The target was a DUF4224 domain-containing protein from Gammaproteobacteria.

Target sequence, possibly a single domain of the protein: MDLLLTPGEIETLTGRKRTKEQCASLDAMGVRWKINASGALIVGRRHVEQVLCGENPSQTPETKRPNFEALHA

Starting nanobody (VHH), numbered sequentially rather than by an antibody scheme: EVQLVESGGGVVQPGGSLRLSCAASGFISDNSWMSWVRQAPGKGPEWVSWIFVGDGLSFYADSVKGRFTISRDNSKNTLYLQMNSLRPEDTALYYCATDPNHRFYFESSSQGTLVTVSS

Backbone model:
């Protein structure tokens, strides 16, 4: 399991191909990133998992609530 | 309009396994995210896992990583959650949601499937 996202995975995550747009998308998600010495965009896999699935609501998209009253039936 | 129907929940002993299914009616774009969300009794919703429809890129909450696997069947328009090594704290209502077109606004049209893990 890779510690860093691949360039293809970053493109999929952000929906963007250009680095500047990818960085803007990552900033909007609350995902931290760095640029290495060769100019490559570096994003940690564990960090993305925490952001997308963790308890940071300002960085998590809003969901439509399901109907929990169905548990009564 | 896309409708989602979850199934596969039930009662299972600790250490057991279940596979949940989420069948989608209608078309889901390859440029969409789908996710599993769960809500335990008396608690708020918790996102469990995300998958990108187009290439299967997947993410997991730390609480389930290594035990749960999200996947999708291209031919059946169906999302799966394989749950292994189940624990009592995995007891929850599980439901799926979609985020078409990278808007990061997830929607669910279903009531979920109940998973109970007890000895």
């Amino acid at each position: 399991m890779d510690l860093l996202l691949t360039p293809g995975e970053i493109e999929t995550l952000t929906g963007r191909k250009r680095t500047k747009e990818q960085c803007a998308s990552l900033d909007a998600m609350g995902v931290r990133w760095k640029i290495n010495a060769s100019g490559a965009l570096i994003v940690g896999r564990r960090h993305v998992e925490q952001v997308l699935c963790g308890e940071n609501p300002s960085q998590t998209p809003e969901t439509k609530r399901p109907n929990f009253e169905a548990l009564h039936a | 309009e896309v409708q989602l129907v979850e199934s596969g929940g039930g009662v299972v002993q600790p250490g057991g396994s279940l596979r949940l299914s989420c069948a989608a009616s209608g078309f889901i774009s390859d440029n969409s995210w789908m996710s599993w969300v769960r809500q335990a009794p008396g608690k708020g919703p918790e996102w469990v896992s995300w998958i990108f429809v187009g290439d299967g890129l997947s993410f997991y909450a730390d609480s389930v990583k290594g035990r749960f696997t999200i996947s999708r069947d291209n031919s059946k328009n169906t999302l799966y959650l394989q749950m292994n090594s189940l624990r009592p704290e995995d007891t929850a209502l599980y439901y799926c949601a979609t985020d078409p077109n990278h808007r990061f606004y997830f929607e669910s049209s279903s009531q979920g499937t109940l998973v109970t893990v007890s000895s």

Every effect reported rests on a structure prediction model's interface score, so structures and outcomes alike were computed, not measured.

The first trial changed the binder by W33F, and the result was superior by the score. Tryptophan had rested against target L13, whereas the smaller phenyl ring lay against both T12 and L13, neighbors in a helix. The pose shifted: binder H102 gained contact with target T14 and a hydrogen bond to the G15 backbone, while binder D55 lost its hydrogen bond to T12 and binder Q39 left target F68. A more compact ring may have let the nanobody settle better on this helix. The variant became the incumbent, the design on which further changes were made.

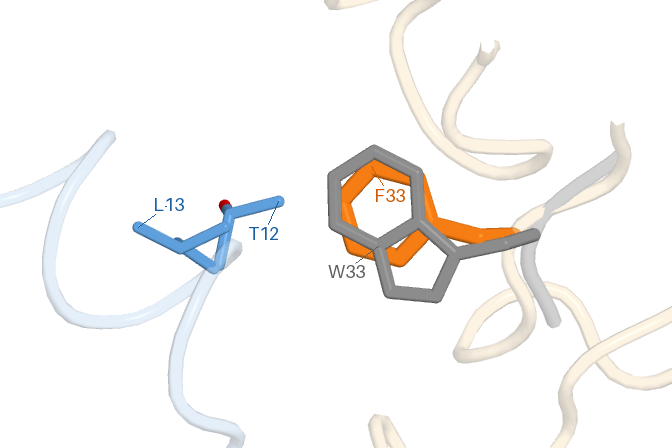
W33F is shown beside target T12 and L13, with the old side chain gray, the new one orange and target residues blue. Only one of the repeated predictions is pictured each time, with dashes for its possible hydrogen bonds; only those that persist from model to model count as bonds in the text.

In the second trial, E107A sharply decreased predicted affinity. The glutamate had no stable contact with the target, yet the alanine variant could not be placed on it with confidence. The contacts did not explain this loss.

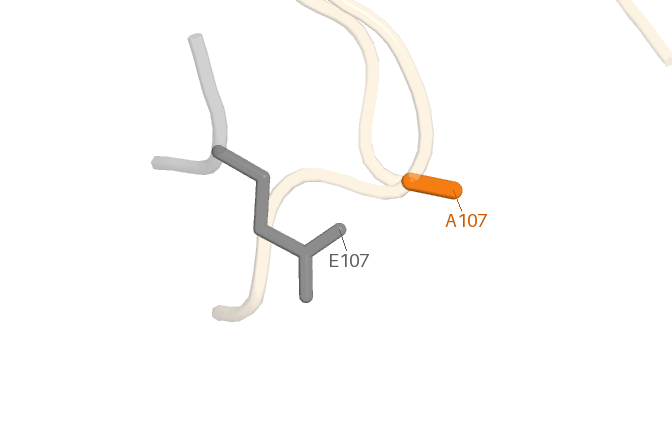
E107A is laid onto the earlier pose, with no target residue near enough to draw.

The third trial, F52N, was far inferior by the score. Binder F52 had leaned on target T12, and with asparagine no reliable binding mode emerged. Threonine offers a methyl group as well as a hydroxyl, and a short polar amide was probably a poorer cover for that surface than a phenyl ring.

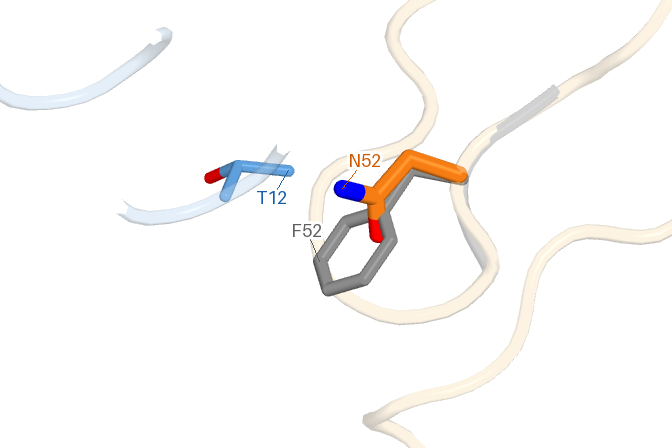
F52N is laid onto the earlier pose beside target T12.

F52Y, in the fourth trial, also brought a large decrease in predicted affinity. Tyrosine preserved the ring that had met target T12, but the complex became uncertain. Aromatic character alone was evidently insufficient; the added hydroxyl may have lacked room or a hydrogen-bonding partner.

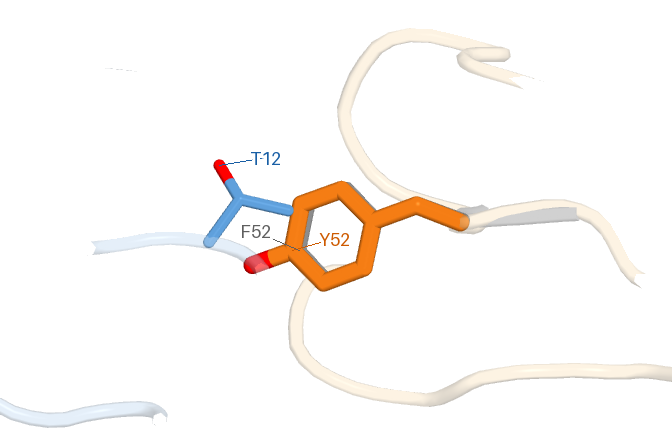
F52Y is overlaid on the earlier pose next to target T12.

The fifth trial introduced S29D, which proved far inferior to the incumbent by the score. Binder S29 had not consistently touched the target, and the aspartate variant had no dependable pose. The change added a negative charge, but no contact accounted for its effect.

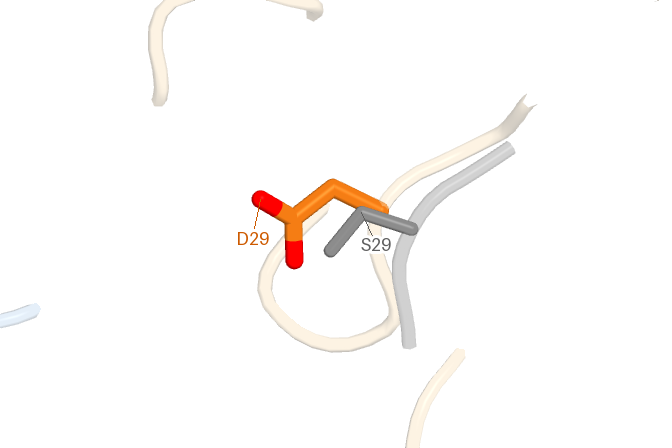
S29D is laid onto the earlier pose, with no target residue in drawing range.

With F59N, the sixth trial, predicted affinity decreased steeply. Binder F59 had lain across V48, E49 and L52, on successive turns of a target helix, and the variant could not be positioned confidently. Valine, leucine and the aliphatic stem of glutamate form a largely nonpolar patch, which asparagine was presumably too small and too polar to cover.

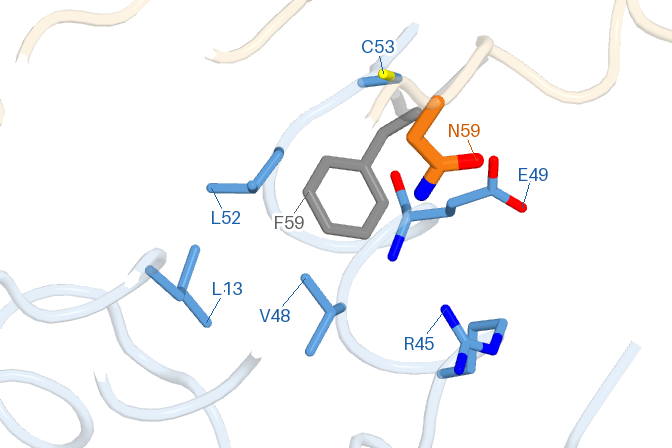
F59N is overlaid on the earlier pose among target residues including V48, E49 and L52.

The seventh trial made the change D55G, and predicted affinity increased greatly. In the incumbent the aspartate only grazed target T12, and glycine made no lasting contact at all. The pose shifted, restoring binder Q39 against target F68, although it also brought binder D62 near the like-charged target E49. The benefit therefore seemed indirect: glycine may have eased the turn of its loop, or spared a polar side chain the cost of shedding water beside the target. The new incumbent carried W33F and D55G.

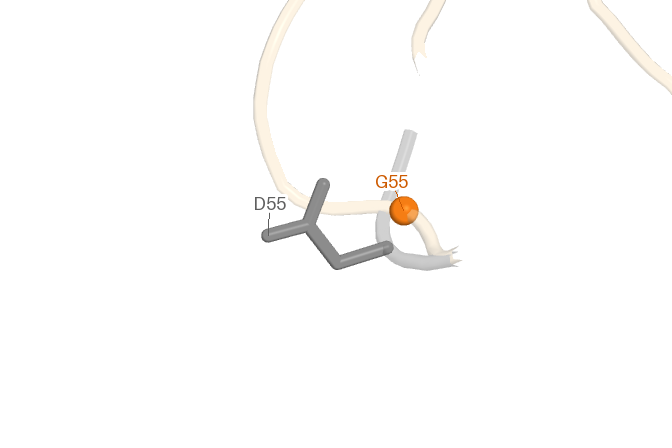
D55G is shown with the old binder laid onto the new pose and no target residue close enough to draw.

The eighth trial repeated F52N on this background, where it was inferior by the score. This time a pose was retained, with asparagine against target T12 as phenylalanine had been. However, binder H102 lost its hydrogen bond to the target L13 backbone, and binder F104 lost contact with the same leucine. Gains elsewhere, including binder V37 against target F68, did not compensate. The ring at 52 appeared to help hold the surrounding interface in register.

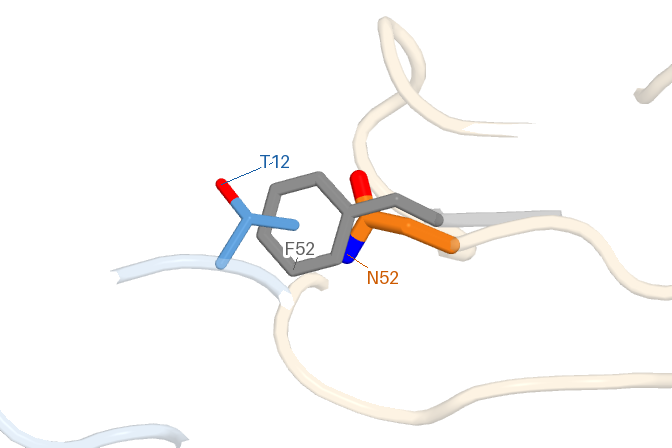
F52N is shown next to target T12.

E107A returned in the ninth trial and left predicted affinity essentially unchanged, so it was not kept. Neither glutamate nor alanine engaged the target steadily. The contrast with the second trial suggested that the glutamate was not needed in itself, and that the earlier design had been more easily unsettled.

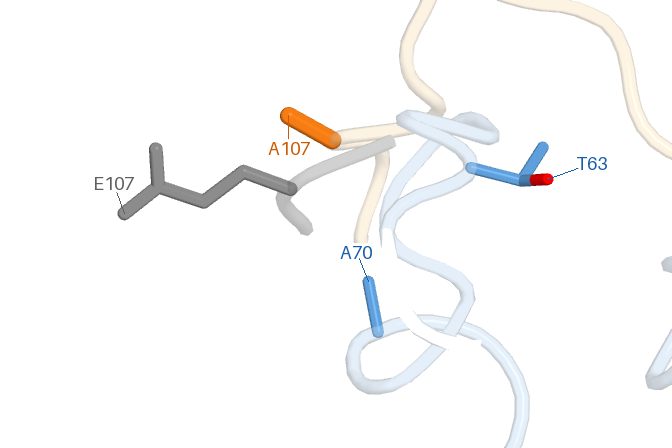
E107A is shown with target T63 and A70.

In the tenth trial, Y105N was about level with the incumbent by the score. The tyrosine had only brushed target Q59 and T63, both in a loop, and asparagine had no persistent partner. Such glancing contacts apparently contributed little, even from a large aromatic residue, and the incumbent stood.

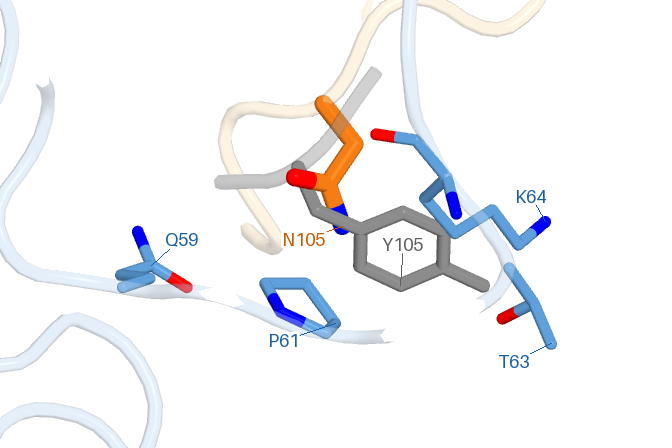
Y105N is shown with target Q59, P61, T63 and K64.

The eleventh trial, G55N, decreased predicted affinity. Where glycine had made no steady contact, asparagine formed a hydrogen bond to target T12, and the pose shifted. A hydrogen bond at an interface replaces bonds to water and need not yield a net gain. Since aspartate and asparagine both fared worse than glycine, negative charge was unlikely to be the whole problem; the position seemed to favor backbone freedom or the absence of a side chain.

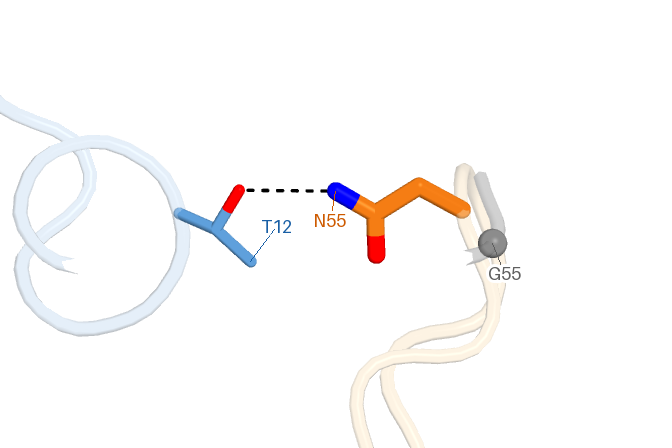
G55N is shown beside target T12.

F33V, the twelfth trial, was inferior by the score. Phenylalanine had covered target T12 and L13, but valine held on to neither. In the shifted pose, binder F52 picked up target L13 and L52, while binder E46 left target G54 and E55. Valine was hydrophobic but probably too short. Taken with the starting tryptophan, this pointed to a preferred size at position 33, near that of a single ring.

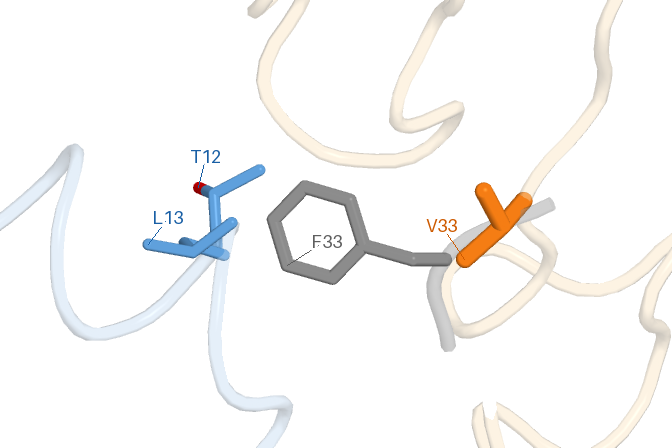
F33V is shown with target T12 and L13.

In the thirteenth trial, F104S caused a large decrease in predicted affinity. Binder F104 had touched target L13, M29 and L52, hydrophobic residues distant in sequence but gathered together by the fold. Serine merely skimmed target R65 and P66 in an altered pose, and binder H102 lost both its hydrogen bond to the T12 backbone and its packing against G15. The phenyl ring had probably served as an anchor, filling a nonpolar site while positioning its own loop for hydrogen bonding.

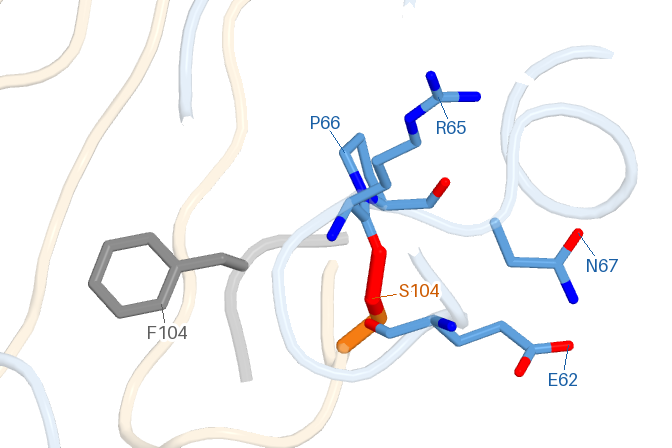
F104S is shown near target E62, R65, P66 and N67, with the old binder laid onto the new pose.

The fourteenth trial tested H102Y, which was inferior by the score. Histidine had hydrogen-bonded to the backbone of target T12, L13 and G15, where a helix gives way to a loop. Tyrosine lay against L13, T14 and G15 without those bonds, and binder F33 lost contact with T12. The end of a helix exposes backbone carbonyls that lack partners within it. The compact imidazole, with its ring nitrogens, likely suited this polar edge in a way that the longer phenol could not.

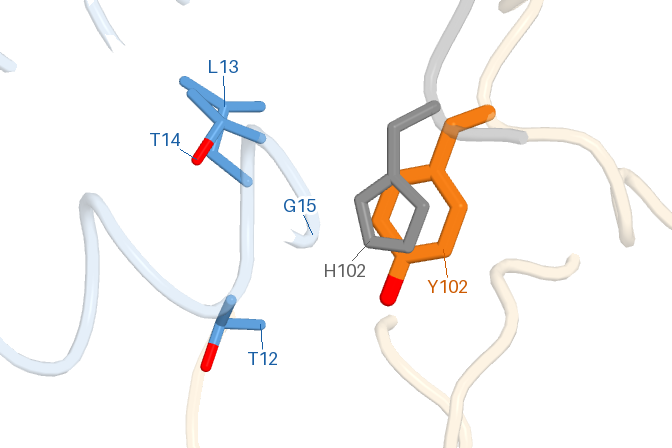
H102Y is shown with target T12, L13, T14 and G15.

In the fifteenth trial, F106H hardly moved predicted affinity. A marginal contact with target T63 gave way to equally marginal ones with K64 and R65, and binder W47 gained contact with target P57. A more polar ring was tolerated at this fringe of the interface, but it was not adopted.

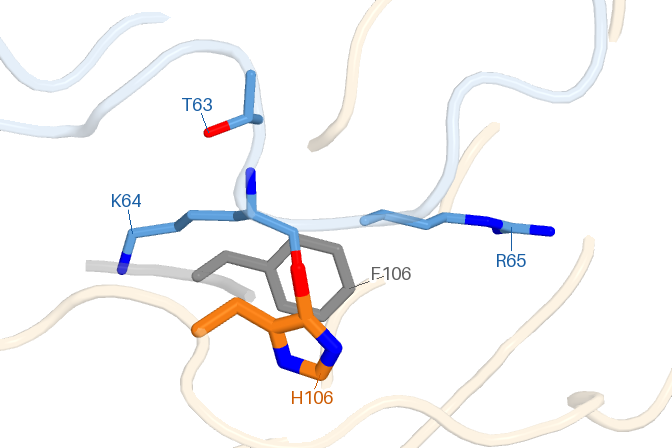
F106H is shown beside target T63, K64 and R65.

The sixteenth trial, F106T, was likewise comparable to the incumbent by the score and was not retained. Threonine just reached target N67, and target F68 exchanged binder Q39 for binder V37 as a partner. Position 106 thus appeared to need neither a ring nor a strongly hydrophobic side chain.

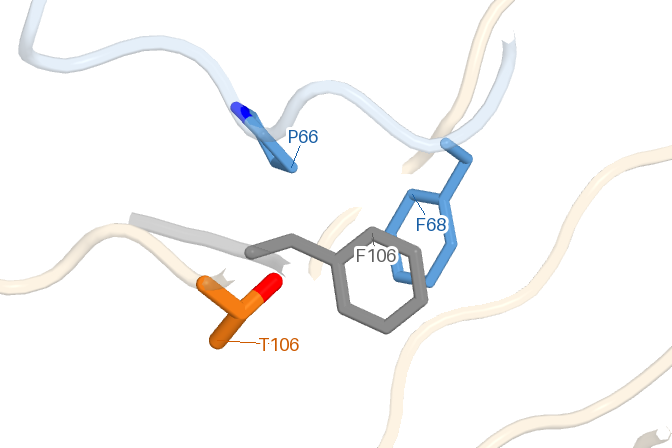
F106T is shown with target P66 and F68, the old binder overlaid on the new pose.

Y105P, in the seventeenth trial, was far inferior by the score. Proline gave up the tyrosine's faint contacts with target Q59 and T63, but asparagine had done so without penalty, so the contacts did not explain the result. The likelier cause lay in the backbone. Proline restricts rotation and lacks an amide hydrogen, which may have strained the binder loop bearing H102 and F104.

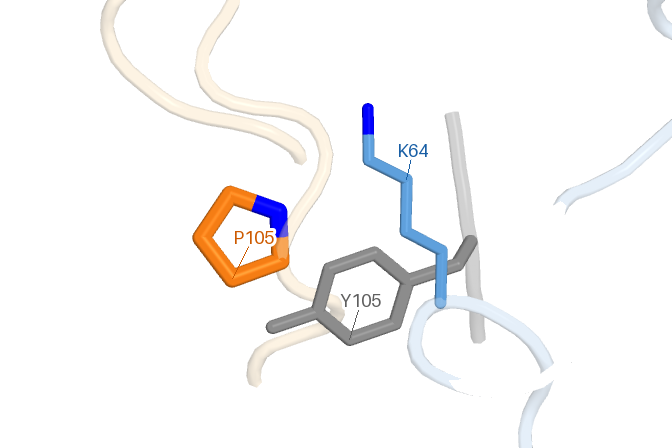
Y105P is shown near target K64, with the old binder laid onto the new pose.

The eighteenth trial, F59W, greatly decreased predicted affinity. Phenylalanine had spanned target V48, E49 and L52, but with tryptophan no trustworthy pose was found. The double ring may have been too bulky for the space against this helix. As asparagine had also fared badly, the site seemed to demand a close match in size as well as a nonpolar surface.

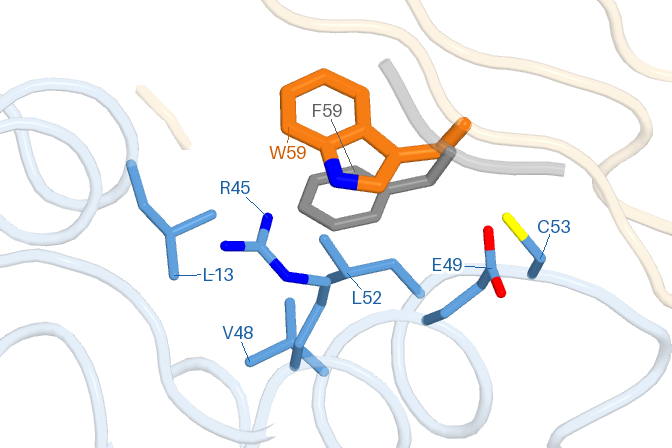
F59W is laid onto the earlier pose among target residues including V48, E49 and L52.

In the nineteenth trial, Y105L made no appreciable difference to predicted affinity. Of the tyrosine's light touches on target Q59 and T63, leucine kept only the first. Tyrosine, asparagine and leucine had now performed alike at this position, consistent with a site where backbone geometry mattered more than side-chain chemistry. The incumbent remained.

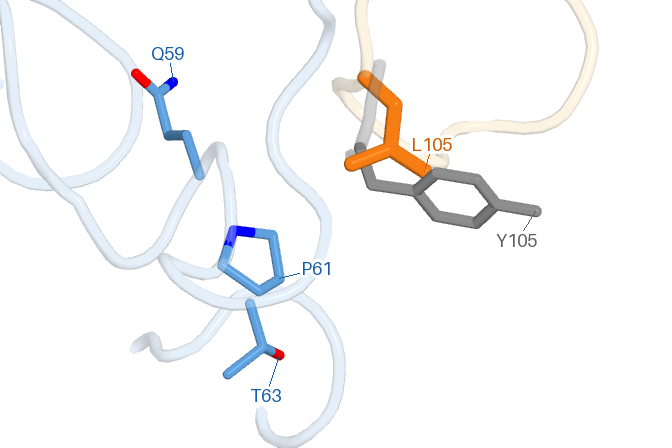
Y105L is shown with target Q59, P61 and T63.

The best design overall carried W33F and D55G. It was far superior to the starting nanobody by the score, although its interface was predicted with only moderate confidence.

Final sequence: EVQLVESGGGVVQPGGSLRLSCAASGFISDNSFMSWVRQAPGKGPEWVSWIFVGGGLSFYADSVKGRFTISRDNSKNTLYLQMNSLRPEDTALYYCATDPNHRFYFESSSQGTLVTVSS

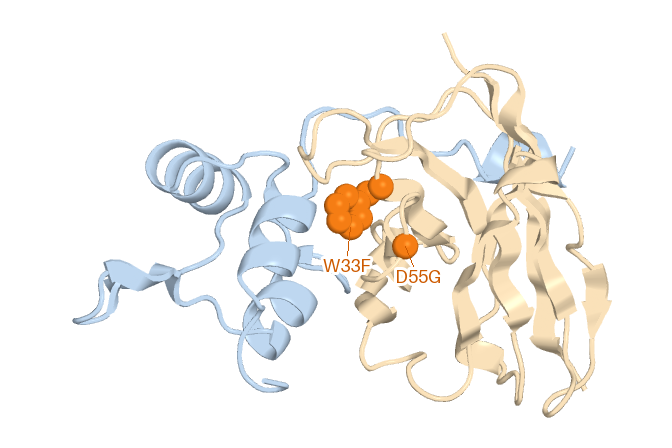
The whole final complex is shown with the target pale blue, the binder pale orange and the side chains that differ from the start as orange spheres.

Against this target, the predictions favored closely fitted phenyl rings on the helical surface: binder F33 on target T12 and L13, F52 on T12, F59 on V48, E49 and L52, and F104 among L13, M29 and L52. They also favored histidine at binder position 102, hydrogen-bonded to the target backbone at a helix end, and glycine at 55. Around this core, binder W50 met target L52, binder L93 lay against target P66, F68 and L71, and binder D62 and K65 formed salt bridges with target R46 and E49 respectively, though no trial tested these positions.

Binder positions 105, 106 and 107 tolerated several changes once glycine 55 was present, but offered no gain. The predictions argued against smaller or more polar replacements for the four core rings, tryptophan at 33 or 59, tyrosine at 52 or 102, aspartate or asparagine at 55, proline at 105 and, on the one background tested, aspartate at 29.